# Substitutions in a nanobody against a Burkholderiaceae DUF59 domain-containing protein

The target was a DUF59 domain-containing protein from Burkholderiaceae: MSVSTEQVQQALKGVKDPNTQIDFVSSKSVRNLKVNEGDISLDIVLGYPAKSQIDLIRQLVVSTIRELPGVKNVSVAITTDIVAHAVQRGVKLLDFELTKSI

The starting binder was a nanobody, numbered here sequentially along its chain: QVQLVESGGGLVQPGGRLRLSCAASGFTSRFILMQWYRQSPGTERELVAAILSKDGLTDYGDSVKGRFTISRDNAKTTVYLEMNSLKPEDTATYYCSAYARLKMYWGRGTQVTVSS

The predicted pose of the binder on its target:
Amino acid sequence: MSVSTEQVQQALKGVKDPNTQIDFVSSKSVRNLKVNEGDISLDIVLGYPAKSQIDLIRQLVVSTIRELPGVKNVSVAITTDIVAHAVQRGVKLLDFELTKSI
Amino acid sequence: QVQLVESGGGLVQPGGRLRLSCAASGFTSRFILMQWYRQSPGTERELVAAILSKDGLTDYGDSVKGRFTISRDNAKTTVYLEMNSLKPEDTATYYCSAYARLKMYWGRGTQVTVSS
């Protein structure tokens, strides 16, 4: 039984980042998700200056994905990218493209 | 049916210490992530501490680093918060939270009051 991209996204939607209390899908943190016969790779882009949190976030994401049946290898790369443009206008922008792709 | 029950809150003097506990009932697996949050009236809930059950990796809120310690038992169904050098600004309702089996669980909270 092969895990799907949709299953991975739903799993990550079910867990909140401790530092923001927003799940990784809704915060648009999940990037470059690739699923191939149980081999999963993705990037997690954090919108805050994470340093000591990176290892915890990586292992939280890995552990969440491994709860799905059919998962073999999981590769997660963590980066930070502080984006302030949406907040400057008093408008909270959600990346509707990423949300709709699941 | 999973329930998280916090205990150990109370009234303490500045500079004092408290130990909070959070026990899970109705759950037979260990949690992936266990956390403490706090909230004062008129403020947003903030992270106090988090611990990953498997690796023991921890994360702390900036205002409590060096004063608070999160830990868990070997069964990884109970999480603790050791609070030292307490300050009036630590006064809040403290909430336990846990993640397992694709779901987040929350306790009802325990009050900590630091007052001279």
């Amino acid at each position: 039984m092969s895990v799907s991209t949709e299953q991975v996204q739903q799993a990550l939607k079910g867990v909140k980042d401790p530092n923001t209390q927003i799940d990784f899908v809704s915060s648009k943190s999940v990037r470059n998700l690739k699923v191939n016969e149980g081999d999963i790779s993705l990037d997690i882009v954090l919108g805050y200056p994470a340093k000591s949190q990176i290892d915890l976030i990586r292992q939280l994401v890995v552990s969440t994905i491994r709860e799905l049946p059919g998962v073999k290898n999981v590769s997660v790369a963590i980066t930070t990218d502080i984006v302030a443009h949406a907040v400057q206008r008093g408008v909270k922008l959600l990346d509707f493209e990423l949300t709709k792709s699941i | 049916q999973v329930q998280l029950v916090e205990s150990g809150g109370g009234l303490v003097q500045p500079g004092g210490r408290l130990r909070l506990s959070c026990a899970a009932s109705g759950f037979t697996s260990r949690f992936i992530l266990m956390q403490w949050y706090r909230q004062s009236p008129g403020t947003e809930r903030e992270l106090v501490a988090a611990i990953l059950s498997k690796d023991g990796l921890t994360d702390y809120g900036d205002s409590v680093k060096g004063r608070f310690t999160i830990s868990r038992d070997n069964a990884k169904t109970t999480v603790y918060l050791e609070m030292n050098s307490l300050k009036p600004e630590d006064t809040a309702t403290y909430y336990c939270s846990a993640y397992a089996r694709l779901k987040m669980y929350w306790g009802r909270g325990t009050q900590v009051t630091v007052s001279s």

All structures and binding effects described below were computed, not measured.

## R101→G

The first step replaced R101, in the binder's CDR3 loop, with glycine. The arginine's backbone hydrogen-bonded to the target's E67, while its long, charged side chain had no listed contact. Predicted binding was essentially unchanged, and the substitution was not carried forward. G101 made only slight contact with E67, but the neighbouring binder residue L102 now packed against E67 while losing its packing on the target's A11. This exchange of contacts may explain the neutral result.

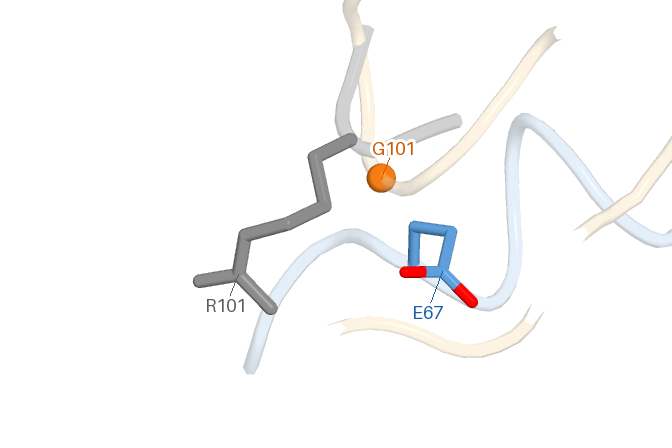
R101→G in close-up, with the old side chain in gray, the new residue in orange and the target's E67 in blue. Only one of the repeated predictions is pictured each time, with dashes for its possible hydrogen bonds; the text counts only contacts that most of the models share.

## A100→G

The next substitution, A100→G, lay one position earlier in CDR3. A100 touched the target only lightly, at E67. The change was predicted to boost binding, and G100 was kept in the parent sequence. Its own contact with E67 remained just as slight, so the contacts do not account for the gain. Glycine's greater backbone freedom may have helped the loop settle, though this is only an inference.

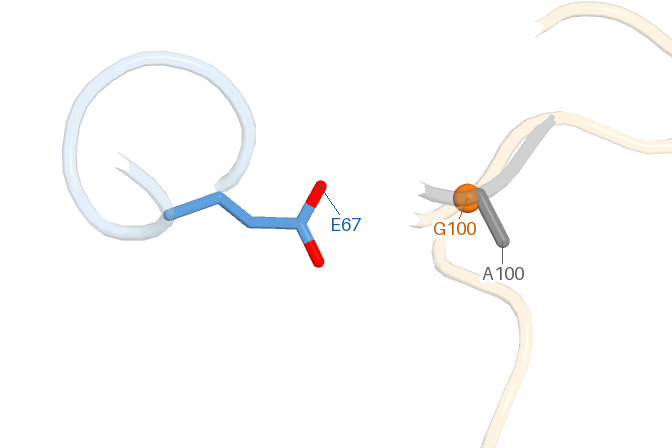
A100→G in close-up, with the target's E67.

## L102→E

L102, also in CDR3, packed on the target's A11 and hydrogen-bonded to E67 through its backbone. Here it was exchanged for glutamate. The substitution was predicted to destabilize the complex severely, and the parent sequence stayed as it was. No reliable placement of E102 emerged. A likely reason is that a negative charge replaced a greasy side chain beside the target's own acidic E67.

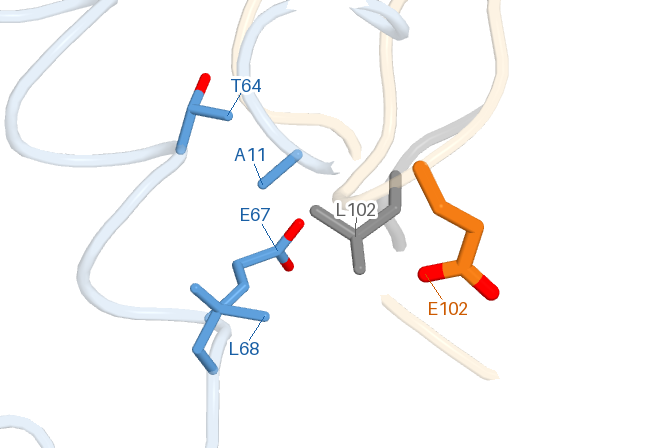
L102→E laid onto the parent pose, with the target's A11, T64, E67 and L68.

## L33→F

This step moved to CDR1, where L33 packed on the target's L60. Phenylalanine kept the hydrophobic character but added bulk and an aromatic ring. Predicted affinity decreased greatly, and L33 was retained. The new side chain could not be positioned with confidence. Since both residues are hydrophobic, the larger size of phenylalanine is the more plausible problem.

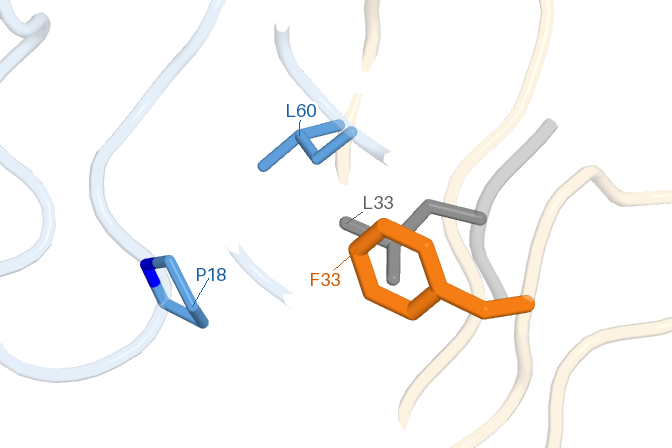
L33→F in close-up, with the target's P18 and L60.

## G100→N + M104→Q

Two CDR3 residues changed together. G100 lay lightly against the target's E67, and M104 made similarly slight contact with G14 and K16. Asparagine and glutamine put polar amide groups at both sites. The double variant was predicted to bind far more weakly, and neither change was adopted. Its interface was not resolved with any certainty. The added polarity may have been unfavourable, but the pair does not show which substitution did the harm.

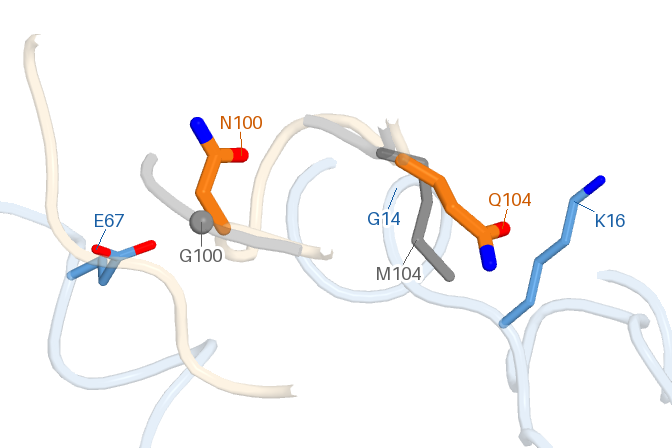
G100→N and M104→Q laid onto the parent pose, with the target's G14, K16 and E67.

## R101→Y + L102→N

Adjacent CDR3 residues were replaced in this step. Both R101 and L102 hydrogen-bonded to the target's E67 through their backbones, and the L102 side chain also packed on A11. Predicted binding was strongly reduced, so the parent sequence did not change. The new residues had no dependable contacts. Losing the hydrophobic leucine to polar asparagine is one possible cause, but the contribution of tyrosine cannot be separated from it.

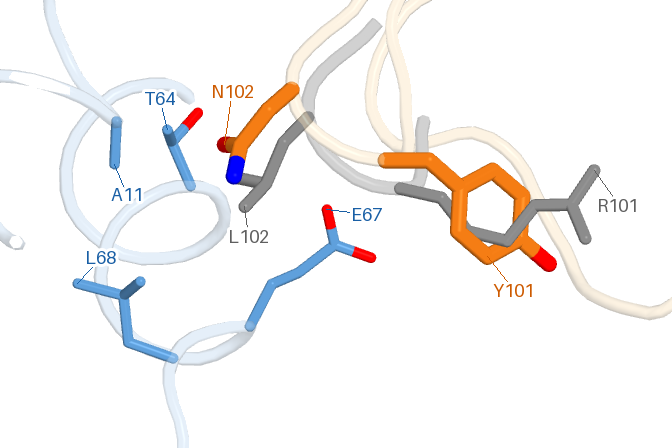
R101→Y and L102→N laid onto the parent pose, with the target's A11, T64, E67 and L68.

## L102→F

Position 102 was then tested alone with phenylalanine, an aromatic replacement for the leucine that packed on the target's A11 and bonded to E67 through its backbone. The variant was predicted to bind more tightly, and F102 entered the parent sequence. F102 packed on A11, T64, E67 and L68 of the target, and the binder's Y99 gained packing on L60. The larger hydrophobic surface probably outweighed the backbone hydrogen bond, which no longer appeared.

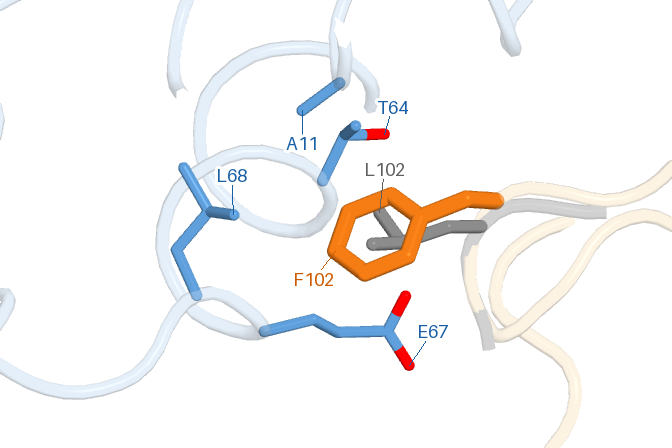
L102→F in close-up, with the target's A11, T64, E67 and L68.

## R101→H + F102→G

Another paired change in CDR3 put histidine at 101, whose backbone bonded to the target's E67, and glycine at 102, where phenylalanine packed on A11, T64, E67 and L68. The complex was predicted to be greatly destabilized, and both parent residues were retained. No trustworthy pose was available for the variant. Removing the whole aromatic side chain at 102 would be expected to cost packing, although the effect of H101 was not isolated.

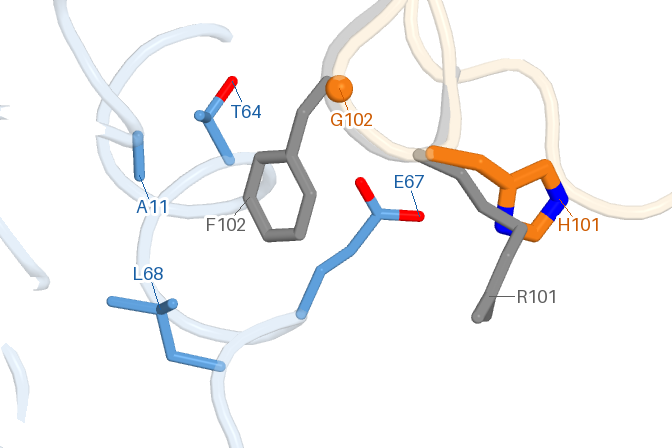
R101→H and F102→G laid onto the parent pose, with the target's A11, T64, E67 and L68.

## Q35→N + F102→M

This step joined a CDR1 change to one in CDR3. Q35 only grazed the target's P18, whereas F102 packed on A11, T64, E67 and L68. A large drop in predicted affinity followed, and the pair was set aside. Neither new side chain had a well-defined position. Methionine is hydrophobic but lacks an aromatic ring, which may matter here. Shortening Q35 to asparagine could also have contributed.

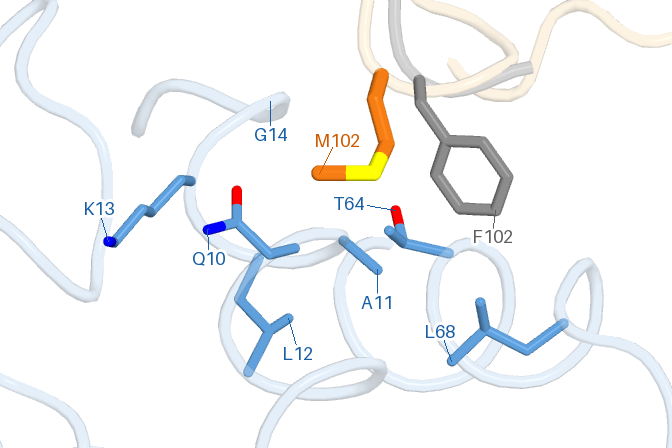
F102→M laid onto the parent pose, with the target's Q10, A11, L12, K13, G14, T64 and L68.

## R101→I

Isoleucine was tried alone at position 101 of CDR3, in place of the arginine whose backbone hydrogen-bonded to the target's E67. Predicted binding was again much reduced, and R101 remained. The contacts of I101 could not be assigned reliably. They also leave the result unexplained: the arginine side chain had no listed contact to lose, and isoleucine still has a backbone that could, in principle, form the bond.

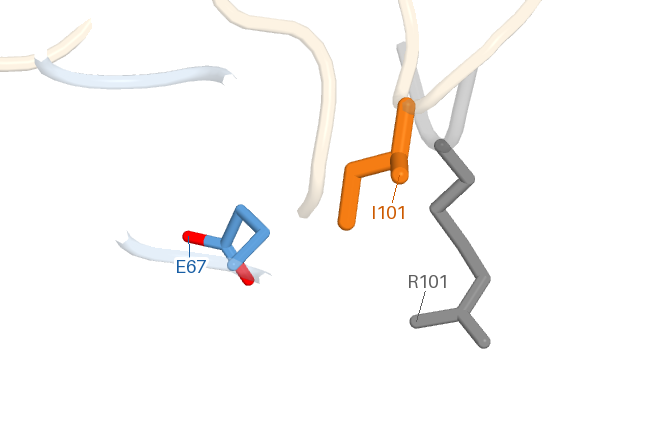
R101→I in close-up, with the target's E67.

## T58→A + R101→G

T58, in CDR2, touched the target's S52 and L56 lightly, and R101 in CDR3 kept its backbone hydrogen bond to E67. Alanine and glycine replaced them together. The pair was predicted to stabilize the complex, and both substitutions joined the parent sequence. A58 still brushed L56, while G101 had no lasting target contact. Elsewhere on the binder, L33 gained packing on L56, and D59 packed on S52 and hydrogen-bonded to it; L57 lost its packing on Q59. These new contacts may underlie the gain, but neither substitution can be credited alone.

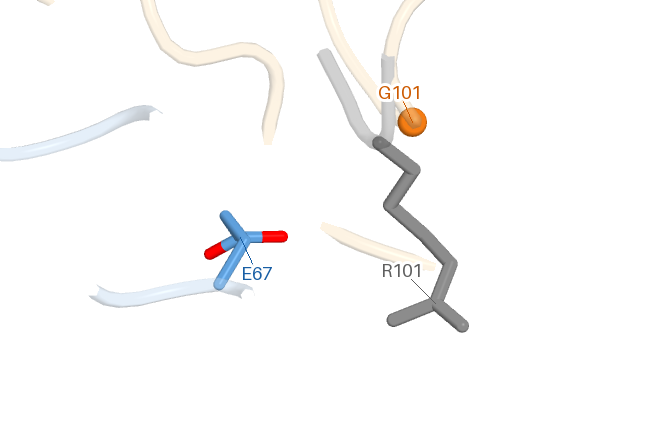
R101→G in close-up, with the target's E67.

## I32→H + F102→N

Two hydrophobic residues gave way to polar ones. I32, in CDR1, packed on the target's S63 and E67; F102, in CDR3, packed on A11, T64, E67 and L68. The double variant was predicted to bind far more weakly and was not carried forward. Its binding arrangement remained uncertain. Loss of hydrophobic surface is a reasonable explanation, without indicating how much each position contributed.

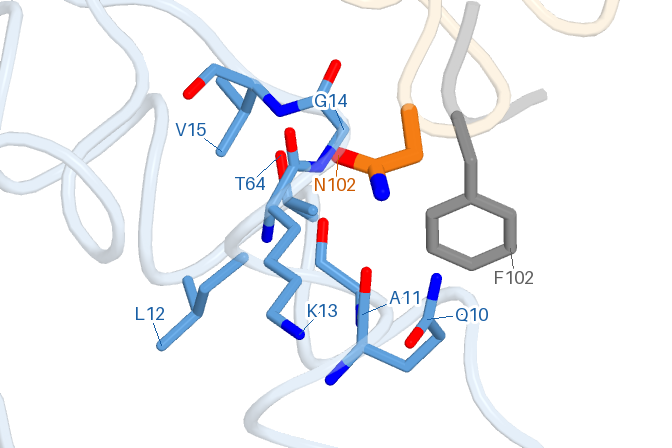
F102→N laid onto the parent pose, with the target's Q10, A11, L12, K13, G14, V15 and T64.

## Y99→L

Y99, in CDR3, packed on the target's G14, V15, L60 and T64 and also hydrogen-bonded to T64. Leucine took its place. This was predicted to diminish binding severely, and Y99 was kept. L99 had no secure set of contacts. Leucine is hydrophobic, but it has neither the aromatic ring nor the hydroxyl group of tyrosine, so it could not fully replace a residue that both packed and hydrogen-bonded.

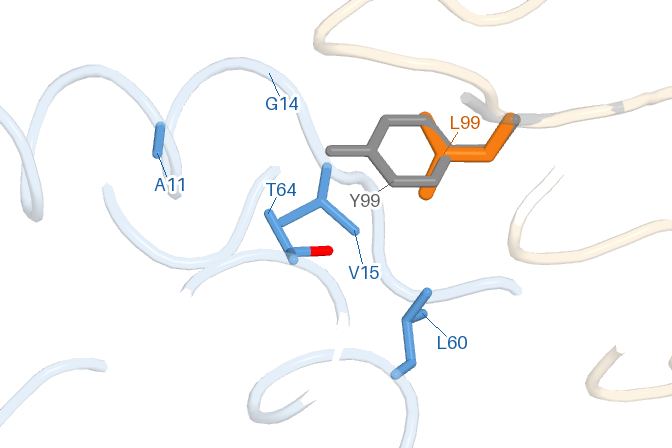
Y99→L laid onto the parent pose, with the target's A11, G14, V15, L60 and T64.

## D59→W

In CDR2, D59 packed on the target's S52 and hydrogen-bonded to it. Tryptophan introduced a large aromatic side chain at this position. Predicted affinity fell sharply, leaving the parent sequence unchanged. Yet W59 packed on P18, N19 and Q53 and hydrogen-bonded to N19. Other binder contacts shifted: L33 lost L56, R45 lost its backbone bond to Q21, and Y37 exchanged its bond to the backbone of P18 for one to Q21. The bulk of tryptophan may have disturbed these neighbours, outweighing its own contacts.

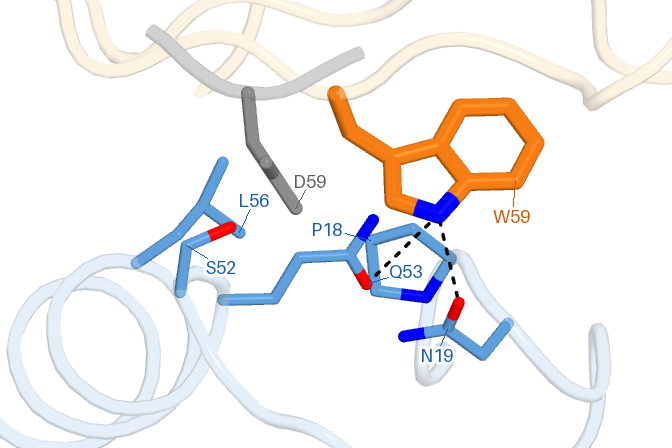
D59→W in close-up, with the target's P18, N19, S52, Q53 and L56.

## A50→F + L57→M

Both changes in this step fell in CDR2. A50 lay lightly against the target's L56, while L57 packed on D55 and L56. Phenylalanine and methionine were predicted to weaken binding greatly, and the parent residues stayed. The altered interface could not be modelled with confidence. Bulk at the small A50 position may have been poorly tolerated, but the L57 change could equally have contributed.

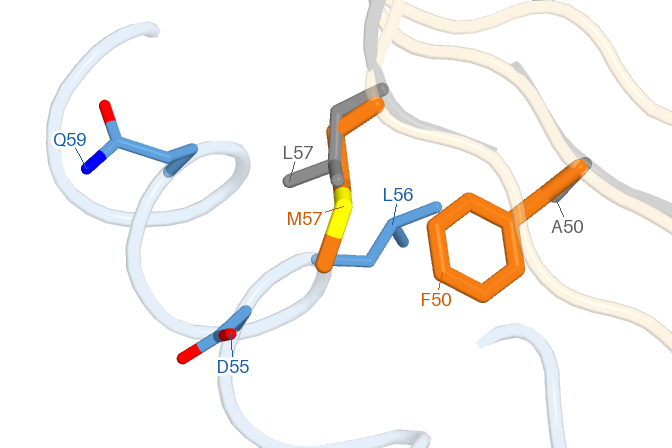
A50→F and L57→M laid onto the parent pose, with the target's D55, L56 and Q59.

## Y99→I

Isoleucine was the second aliphatic residue tested at position 99, where tyrosine packed on the target's G14, V15, L60 and T64 and hydrogen-bonded to T64. The complex was predicted to be strongly destabilized, and Y99 was retained. I99 likewise lacked a credible placement. As with leucine, the missing ring and hydroxyl group offer a consistent explanation.

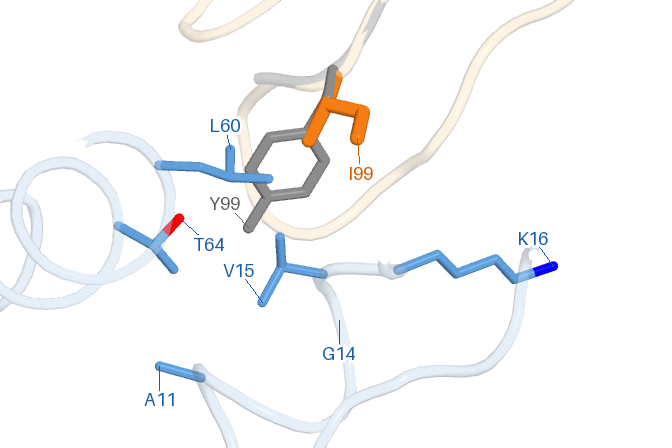
Y99→I laid onto the parent pose, with the target's A11, G14, V15, K16, L60 and T64.

## D59→S

Serine, a smaller and uncharged residue, replaced the CDR2 aspartate that packed on and hydrogen-bonded to the target's S52. Predicted binding was reduced, plainly though less drastically than with tryptophan, and D59 was kept. S59 made only faint contact with Q53 and L56. Serine can hydrogen-bond, but its shorter side chain may not have maintained the interaction with S52.

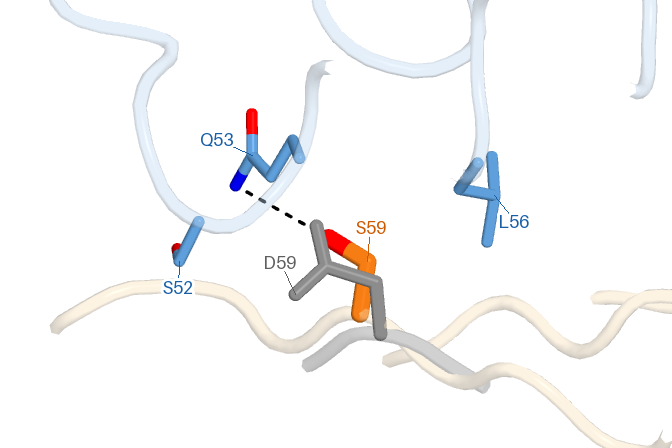
D59→S in close-up, with the target's S52, Q53 and L56.

## The final design

The best design was the parent sequence formed by T58→A + R101→G, which also carried A100→G and L102→F. It was predicted to bind far more tightly than the starting nanobody, with a confidently modelled interface.

The final binder sequence was: QVQLVESGGGLVQPGGRLRLSCAASGFTSRFILMQWYRQSPGTERELVAAILSKDGLADYGDSVKGRFTISRDNAKTTVYLEMNSLKPEDTATYYCSAYGGFKMYWGRGTQVTVSS

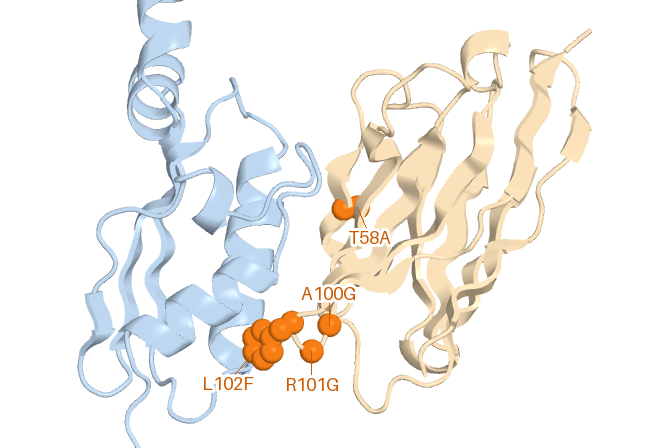
The whole final complex, with the target in pale blue, the binder in pale orange and the side chains that differ from the start as orange spheres.

## What this target wants from a binder

The predictions favor a largely hydrophobic interface with a few well-placed polar contacts. In CDR3, position 102 favors phenylalanine, which packed on the target's A11, T64, E67 and L68. Glutamate failed there alone; glycine, methionine and asparagine failed only in combinations, so their separate costs are unknown. Position 99 favors tyrosine, whose packing and hydrogen bonding were not replaced by leucine or isoleucine.

Glycine was favored over alanine at 100 and was tolerated at 101, where isoleucine was not. The benefit of glycine at 101 appeared only alongside T58→A, so it remains shared.

In CDR1, leucine suits position 33, facing the target's L56 and L60, and the larger phenylalanine is best avoided. I32 also supplied hydrophobic packing, though it was altered only in a pair. In CDR2, D59 is favored for its contact with S52: serine lost that contact, and tryptophan made others at a greater predicted cost. L52 and L57 added packing around L56, while Y37 and L47 in the framework packed on P18; of these four, only L57 was varied, and not alone.

Overall, the predictions favor keeping the greasy contacts, preserving Y99 and D59, and avoiding acidic charge beside E67. They also caution against judging a substitution by its new contacts alone, as D59→W showed.